# Nanobody substitutions against a DUF3343 domain-containing protein

The target is a DUF3343 domain-containing protein from Chloroflexota.

Target sequence: MESLYGVVLFHSTSHTLRAEKVLQKAGISCKLIPVPRHLSSDCGVCLRIKRADKEVVRRVLEAARLEIEGVHEI

Starting nanobody, numbered sequentially along the chain: QVQLQESGGGLVQAGGSLRLSCAKSGRTYGILASGWFRQAPGKEREFVAAISWVTDKTNYADSVKGRFTILRDKGMNTAYLQMNSLEPEDTAVYYCAASESLRLTEENFAFWGQGTQVTVSS

Nothing here was measured: all structures and effects on binding are a model's predictions.

## Tyr29Glu

The binder's Tyr29, in CDR1, lies against the target's Arg65 and hydrogen-bonds to it. What does glutamate do there?

Result: The variant is predicted to bind more tightly and becomes the parent. Glu29 forms a salt bridge with Arg65 and touches the target's Ala64, while the binder's Gly30 gains a backbone hydrogen bond with the target's Ala63. Pairing opposite charges probably contributes.

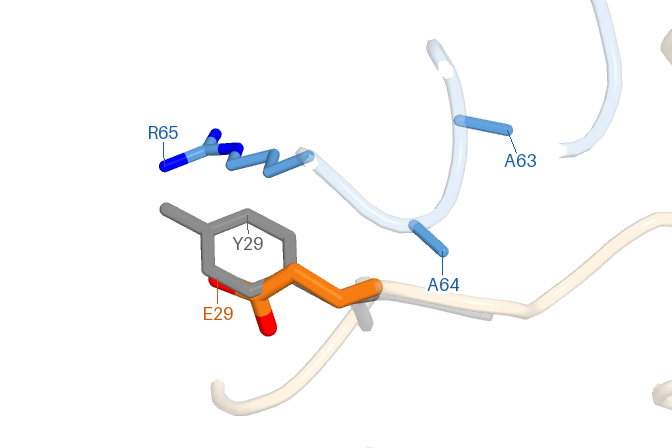
Tyr29Glu beside Ala63, Ala64 and Arg65, with the old side chain gray, the new one orange and target residues blue. These views use one predicted model apiece and draw its polar contacts as dashes; only those that persist from model to model count as bonds in the text.

## Leu32Ile

Leu32, also in CDR1, rests against the target's helical residues Ala26 and Val60. How does its isomer, isoleucine, compare?

Result: This substitution is predicted to improve binding and is carried forward. Ile32 keeps only the Ala26 contact, and the binder's Leu102 moves from Val60 to the target's Val56. The different branching may let these hydrophobic groups settle together better, though the contacts show no obvious gain.

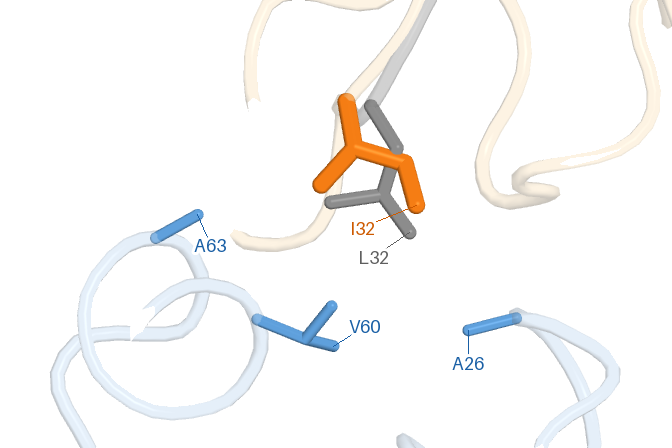
Leu32Ile with the target's Ala26, Val60 and Ala63.

## Ser101Met

Ser101, in CDR3, only grazes the target's Lys25 and Ala26. What happens with the longer methionine?

Result: The variant is predicted to bind worse, so serine stays. Met101 brushes the same residues just as lightly. The contacts do not explain the loss, but the extra bulk may be awkward for the loop.

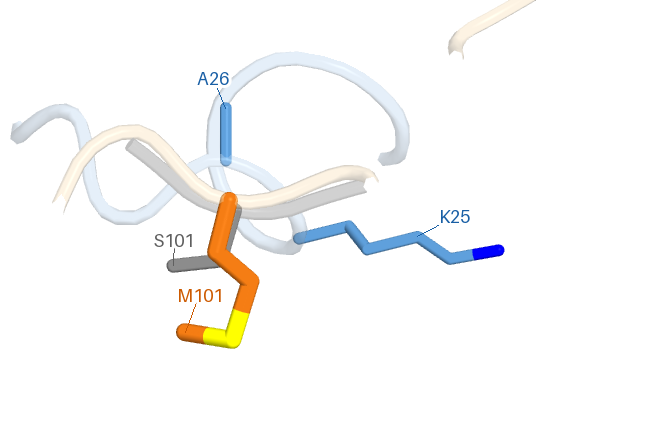
Ser101Met with the target's Lys25 and Ala26.

## Gly30His

The binder's Gly30 shares a backbone hydrogen bond with the target's Ala63. What if histidine takes its place?

Result: Binding is predicted to be much weaker, and the parent stands. The model cannot place this variant reliably. With the two backbones so close, there may be no room for a ring.

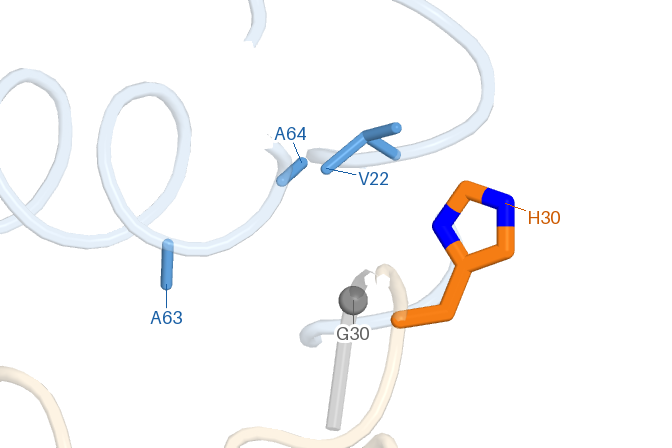
Gly30His with the target's Val22, Ala63 and Ala64.

## Val54Gly

Val54, in CDR2, nestles against the target's Arg59 and Val60, and its backbone hydrogen-bonds to Arg59. What follows from trimming it to glycine?

Result: The substitution is predicted to impair binding severely and is dropped. The nanobody shifts, leaving Gly54 just skimming the target's Glu55. The binder's Glu29 loses Arg65, and Gly30 loses its bond to Ala63. New backbone hydrogen bonds from the binder's Glu29 and Ile31 to Arg59, and an Ile32 contact with the target's Val56, do not compensate. Valine's packing probably anchors the pose.

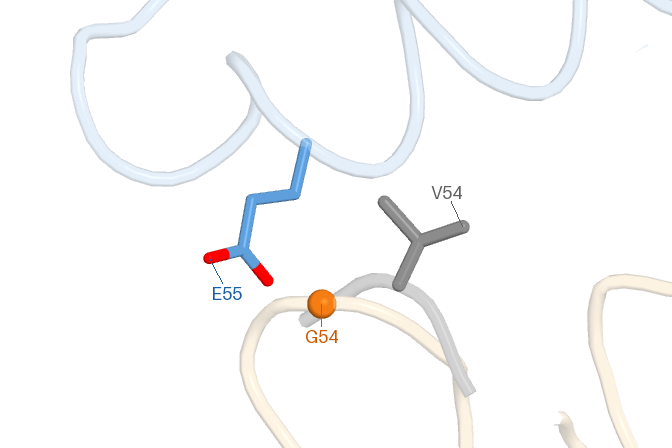
Val54Gly near the target's Glu55, with the old binder laid onto the new pose.

## Glu29Phe

The parent's Glu29 touches the target's Ala64 and forms a salt bridge with Arg65. How does phenylalanine fare instead?

Result: This variant is predicted to bind more weakly, and glutamate is kept. Phe29 leans on Arg65, but the salt bridge and the Ala64 contact are gone. With both aromatic residues trailing glutamate, a negative charge seems to suit this spot better than a ring.

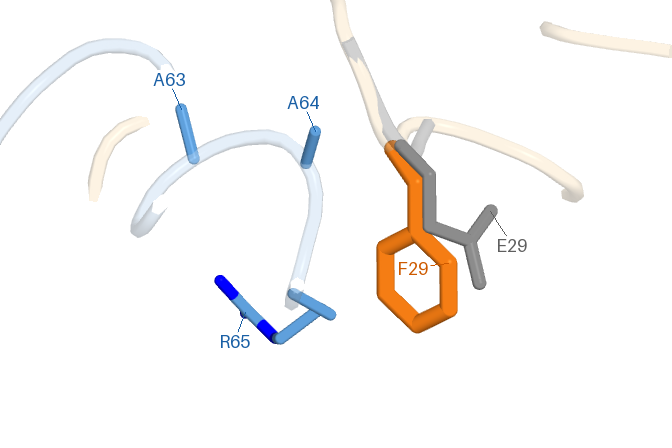
Glu29Phe with the target's Ala63, Ala64 and Arg65.

## Ser101Asp

The binder's Ser101 makes only glancing contact with the target's Lys25 and Ala26. What does aspartate's negative charge do here?

Result: It is expected to hurt binding greatly, so Ser101 remains. No dependable binding arrangement emerges, despite the positive lysine nearby. Since uncharged methionine also loses ground, the position may need a small residue, with charge an added burden.

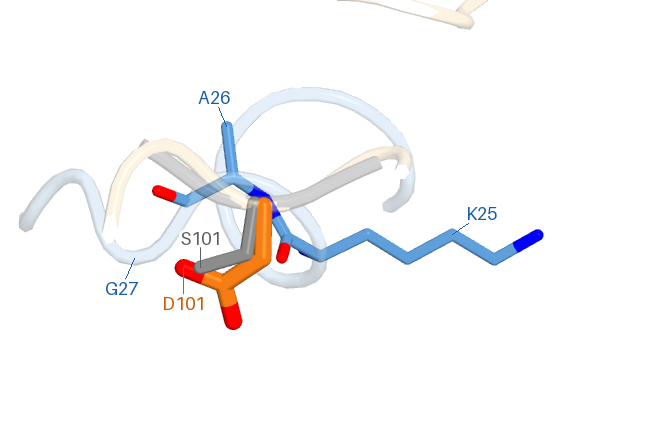
Ser101Asp with the target's Lys25, Ala26 and Gly27.

## Gly30Tyr

Gly30 holds CDR1 to the target's Ala63 through a backbone hydrogen bond. What is the effect of tyrosine?

Result: The variant is predicted to bind far worse and is set aside. Its position on the target is uncertain. As with histidine, the ring probably crowds the target's helix.

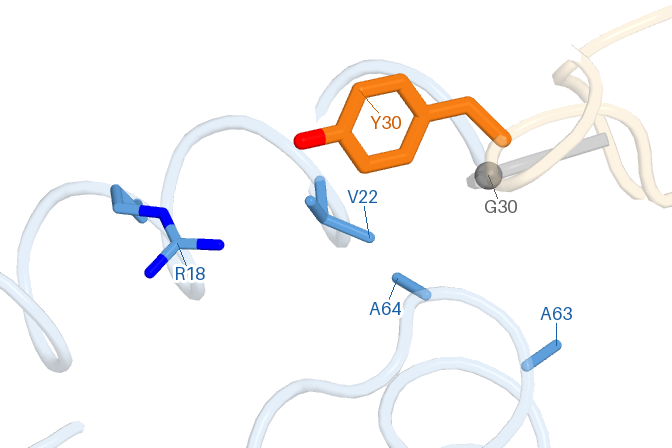
Gly30Tyr with the target's Arg18, Val22, Ala63 and Ala64.

## Leu102Arg

Leu102, in CDR3, sits against the target's Ala26, Ile28 and Val56 and shares a backbone hydrogen bond with Ala26. What happens when it becomes arginine?

Result: Predicted binding is far weaker, so leucine stays. The model settles on no convincing complex. This patch is hydrophobic, and burying a charged group there is likely to be costly.

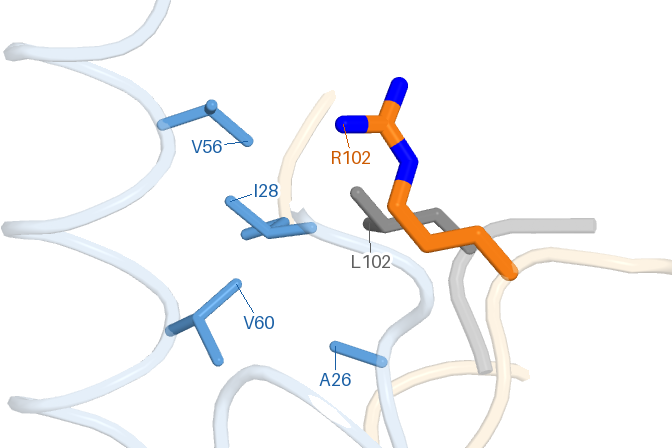
Leu102Arg, laid onto the earlier design's pose, with the target's Ala26, Ile28, Val56 and Val60.

## Leu102Met

The same Leu102 spans the target's Ala26, Ile28 and Val56. How does unbranched methionine compare?

Result: This substitution is predicted to impair binding sharply and is not kept. Met102 retains the packing and backbone bond with Ala26 but loses Ile28 and Val56. Hydrophobicity alone appears insufficient, and leucine's branched shape probably matters too.

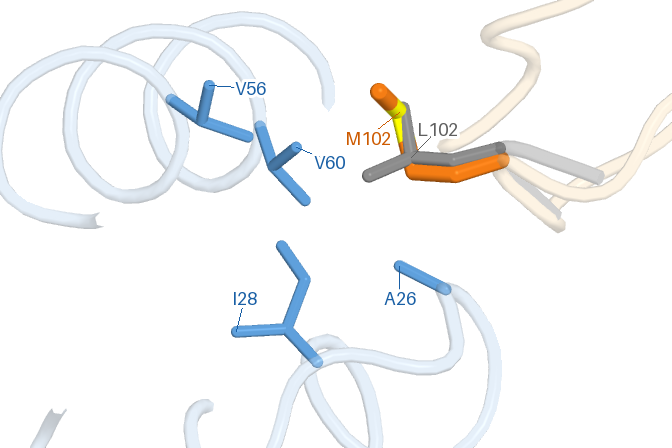
Leu102Met with the target's Ala26, Ile28, Val56 and Val60.

## Glu100Thr

Glu100, in CDR3, lies along the target's Lys25, forms a salt bridge with it and shares a backbone hydrogen bond with Ala26. What does threonine change?

Result: The variant is predicted to bind much more weakly, leaving the parent in place. Thr100 loses both bonds and hardly reaches either residue. Its short, branched side chain may be unable to lie along the lysine.

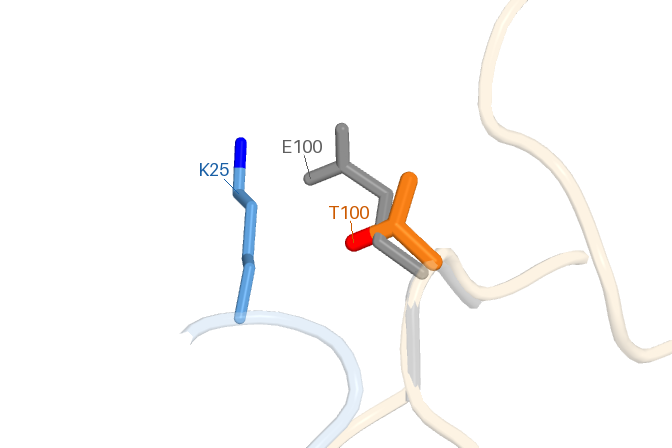
Glu100Thr with the target's Lys25.

## Gly30Thr

The binder's Gly30 meets the target's Ala63 backbone to backbone. How does threonine, smaller than either ring, fare?

Result: Threonine is expected to hurt binding badly, and glycine is retained. Again the model finds no trustworthy placement. Tight space, or a backbone shape that favors glycine, could explain all three losses here.

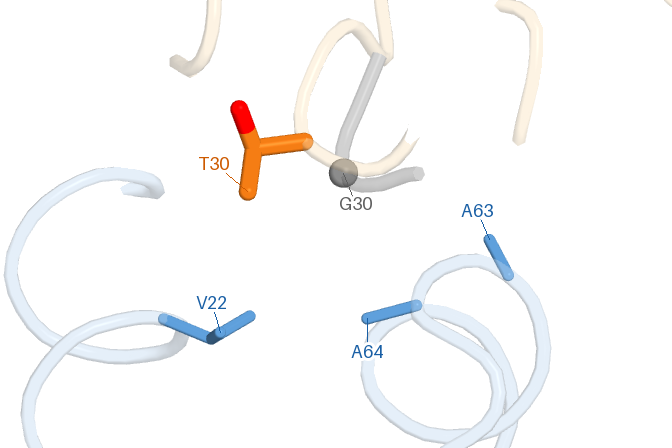
Gly30Thr with the target's Val22, Ala63 and Ala64.

## Thr28Glu

Thr28, in CDR1, just brushes the target's Arg65. What does a glutamate do in this position?

Result: The variant is predicted to bind about as well as the parent, which is kept. Glu28 makes no lasting contact with the target. Being near an arginine is apparently not enough to produce a salt bridge.

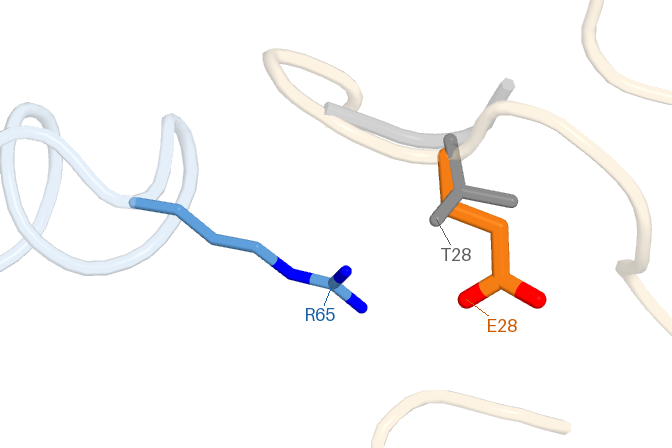
Thr28Glu with the target's Arg65.

## Thr28Pro

The binder's Thr28 has only that faint contact with the target's Arg65. What about proline?

Result: Proline is predicted to impair binding and is dropped. Pro28 has no persistent target contact, but neither does glutamate, so that is unlikely to be the cause. Its rigid ring may instead constrain the loop carrying Glu29 and Gly30.

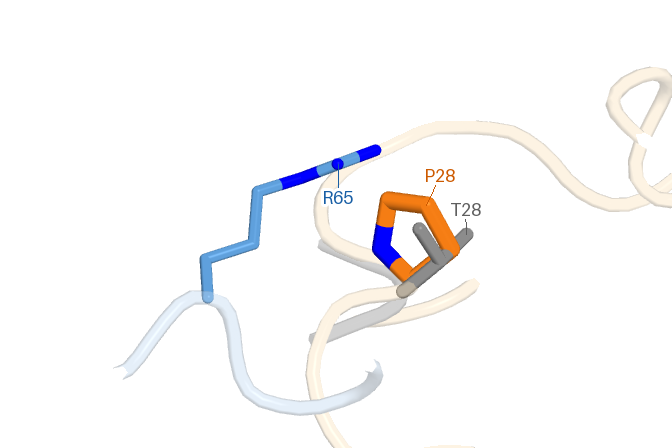
Thr28Pro with the target's Arg65.

## Ser34Ala

Ser34, in CDR1, makes no regular contact with the target. What comes of removing its hydroxyl to give alanine?

Result: The variant is predicted to bind better and becomes the parent. Ala34 also stays clear of the target, so contacts do not explain the gain. Alanine may fit the nanobody's own structure better, steadying the loops.

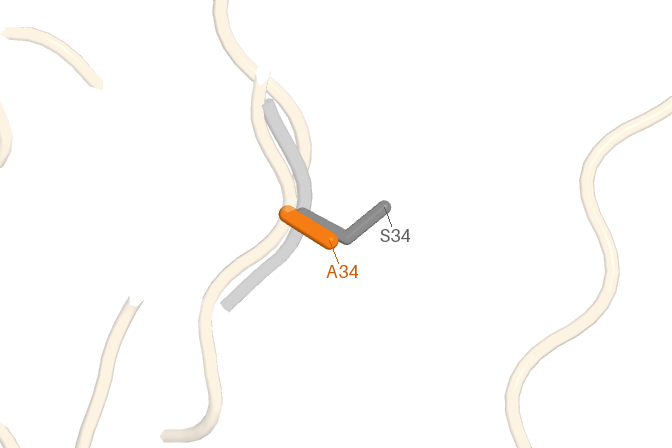
Ser34Ala, with no target residue close enough to be drawn.

## Glu100Met

In the new parent, Glu100 still has its packing and salt bridge with the target's Lys25 and its backbone bond with Ala26. What does methionine do?

Result: Predicted binding is essentially unchanged, and glutamate stays. Met100 loses both bonds but still lies against Lys25. Set beside threonine, this suggests that a side chain long enough to pack along the lysine matters more than charge.

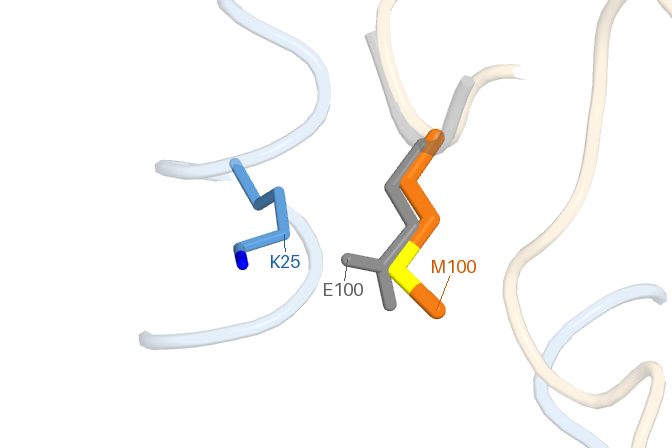
Glu100Met with the target's Lys25.

## The final design

The best design carries Tyr29Glu, Leu32Ile and Ser34Ala. It is predicted to bind far more tightly than the starting nanobody, and its modelled interface is moderately confident.

Final sequence: QVQLQESGGGLVQAGGSLRLSCAKSGRTEGIIAAGWFRQAPGKEREFVAAISWVTDKTNYADSVKGRFTILRDKGMNTAYLQMNSLEPEDTAVYYCAASESLRLTEENFAFWGQGTQVTVSS

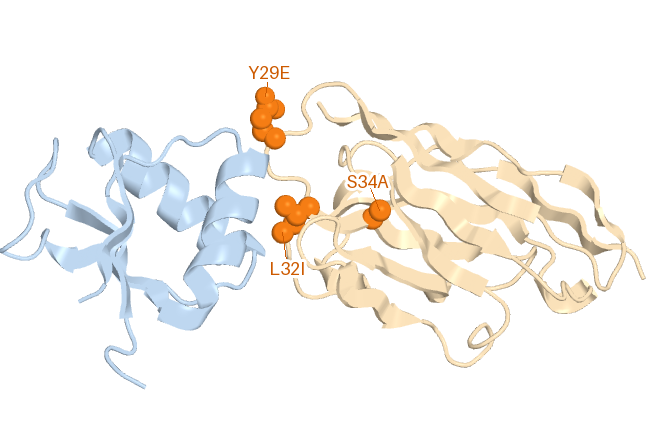
The whole final complex, with the target pale blue, the binder pale orange and side chains that differ from the start as orange spheres.

## What does this target want from a binder?

The predictions favor a close hydrophobic fit with polar contacts alongside. The binder's Leu102 covers the target's Ala26, Ile28 and Val56, Ile32 meets Ala26, and Val54 holds against Arg59 and Val60. Branched hydrophobic side chains suit all three positions.

They also favor glutamate at binder position 29, opposite the target's Arg65, and glycine at 30, bonded to the backbone of Ala63. Position 100 appears to need a long side chain, glutamate or methionine, beside the target's Lys25. Serine is preferred at binder position 101 and, away from the interface, alanine at 34.

The same predictions argue against side chains at binder position 30, aromatic rings at 29, proline at 28, glycine at 54, threonine at 100, methionine or aspartate at 101, and arginine or methionine at 102.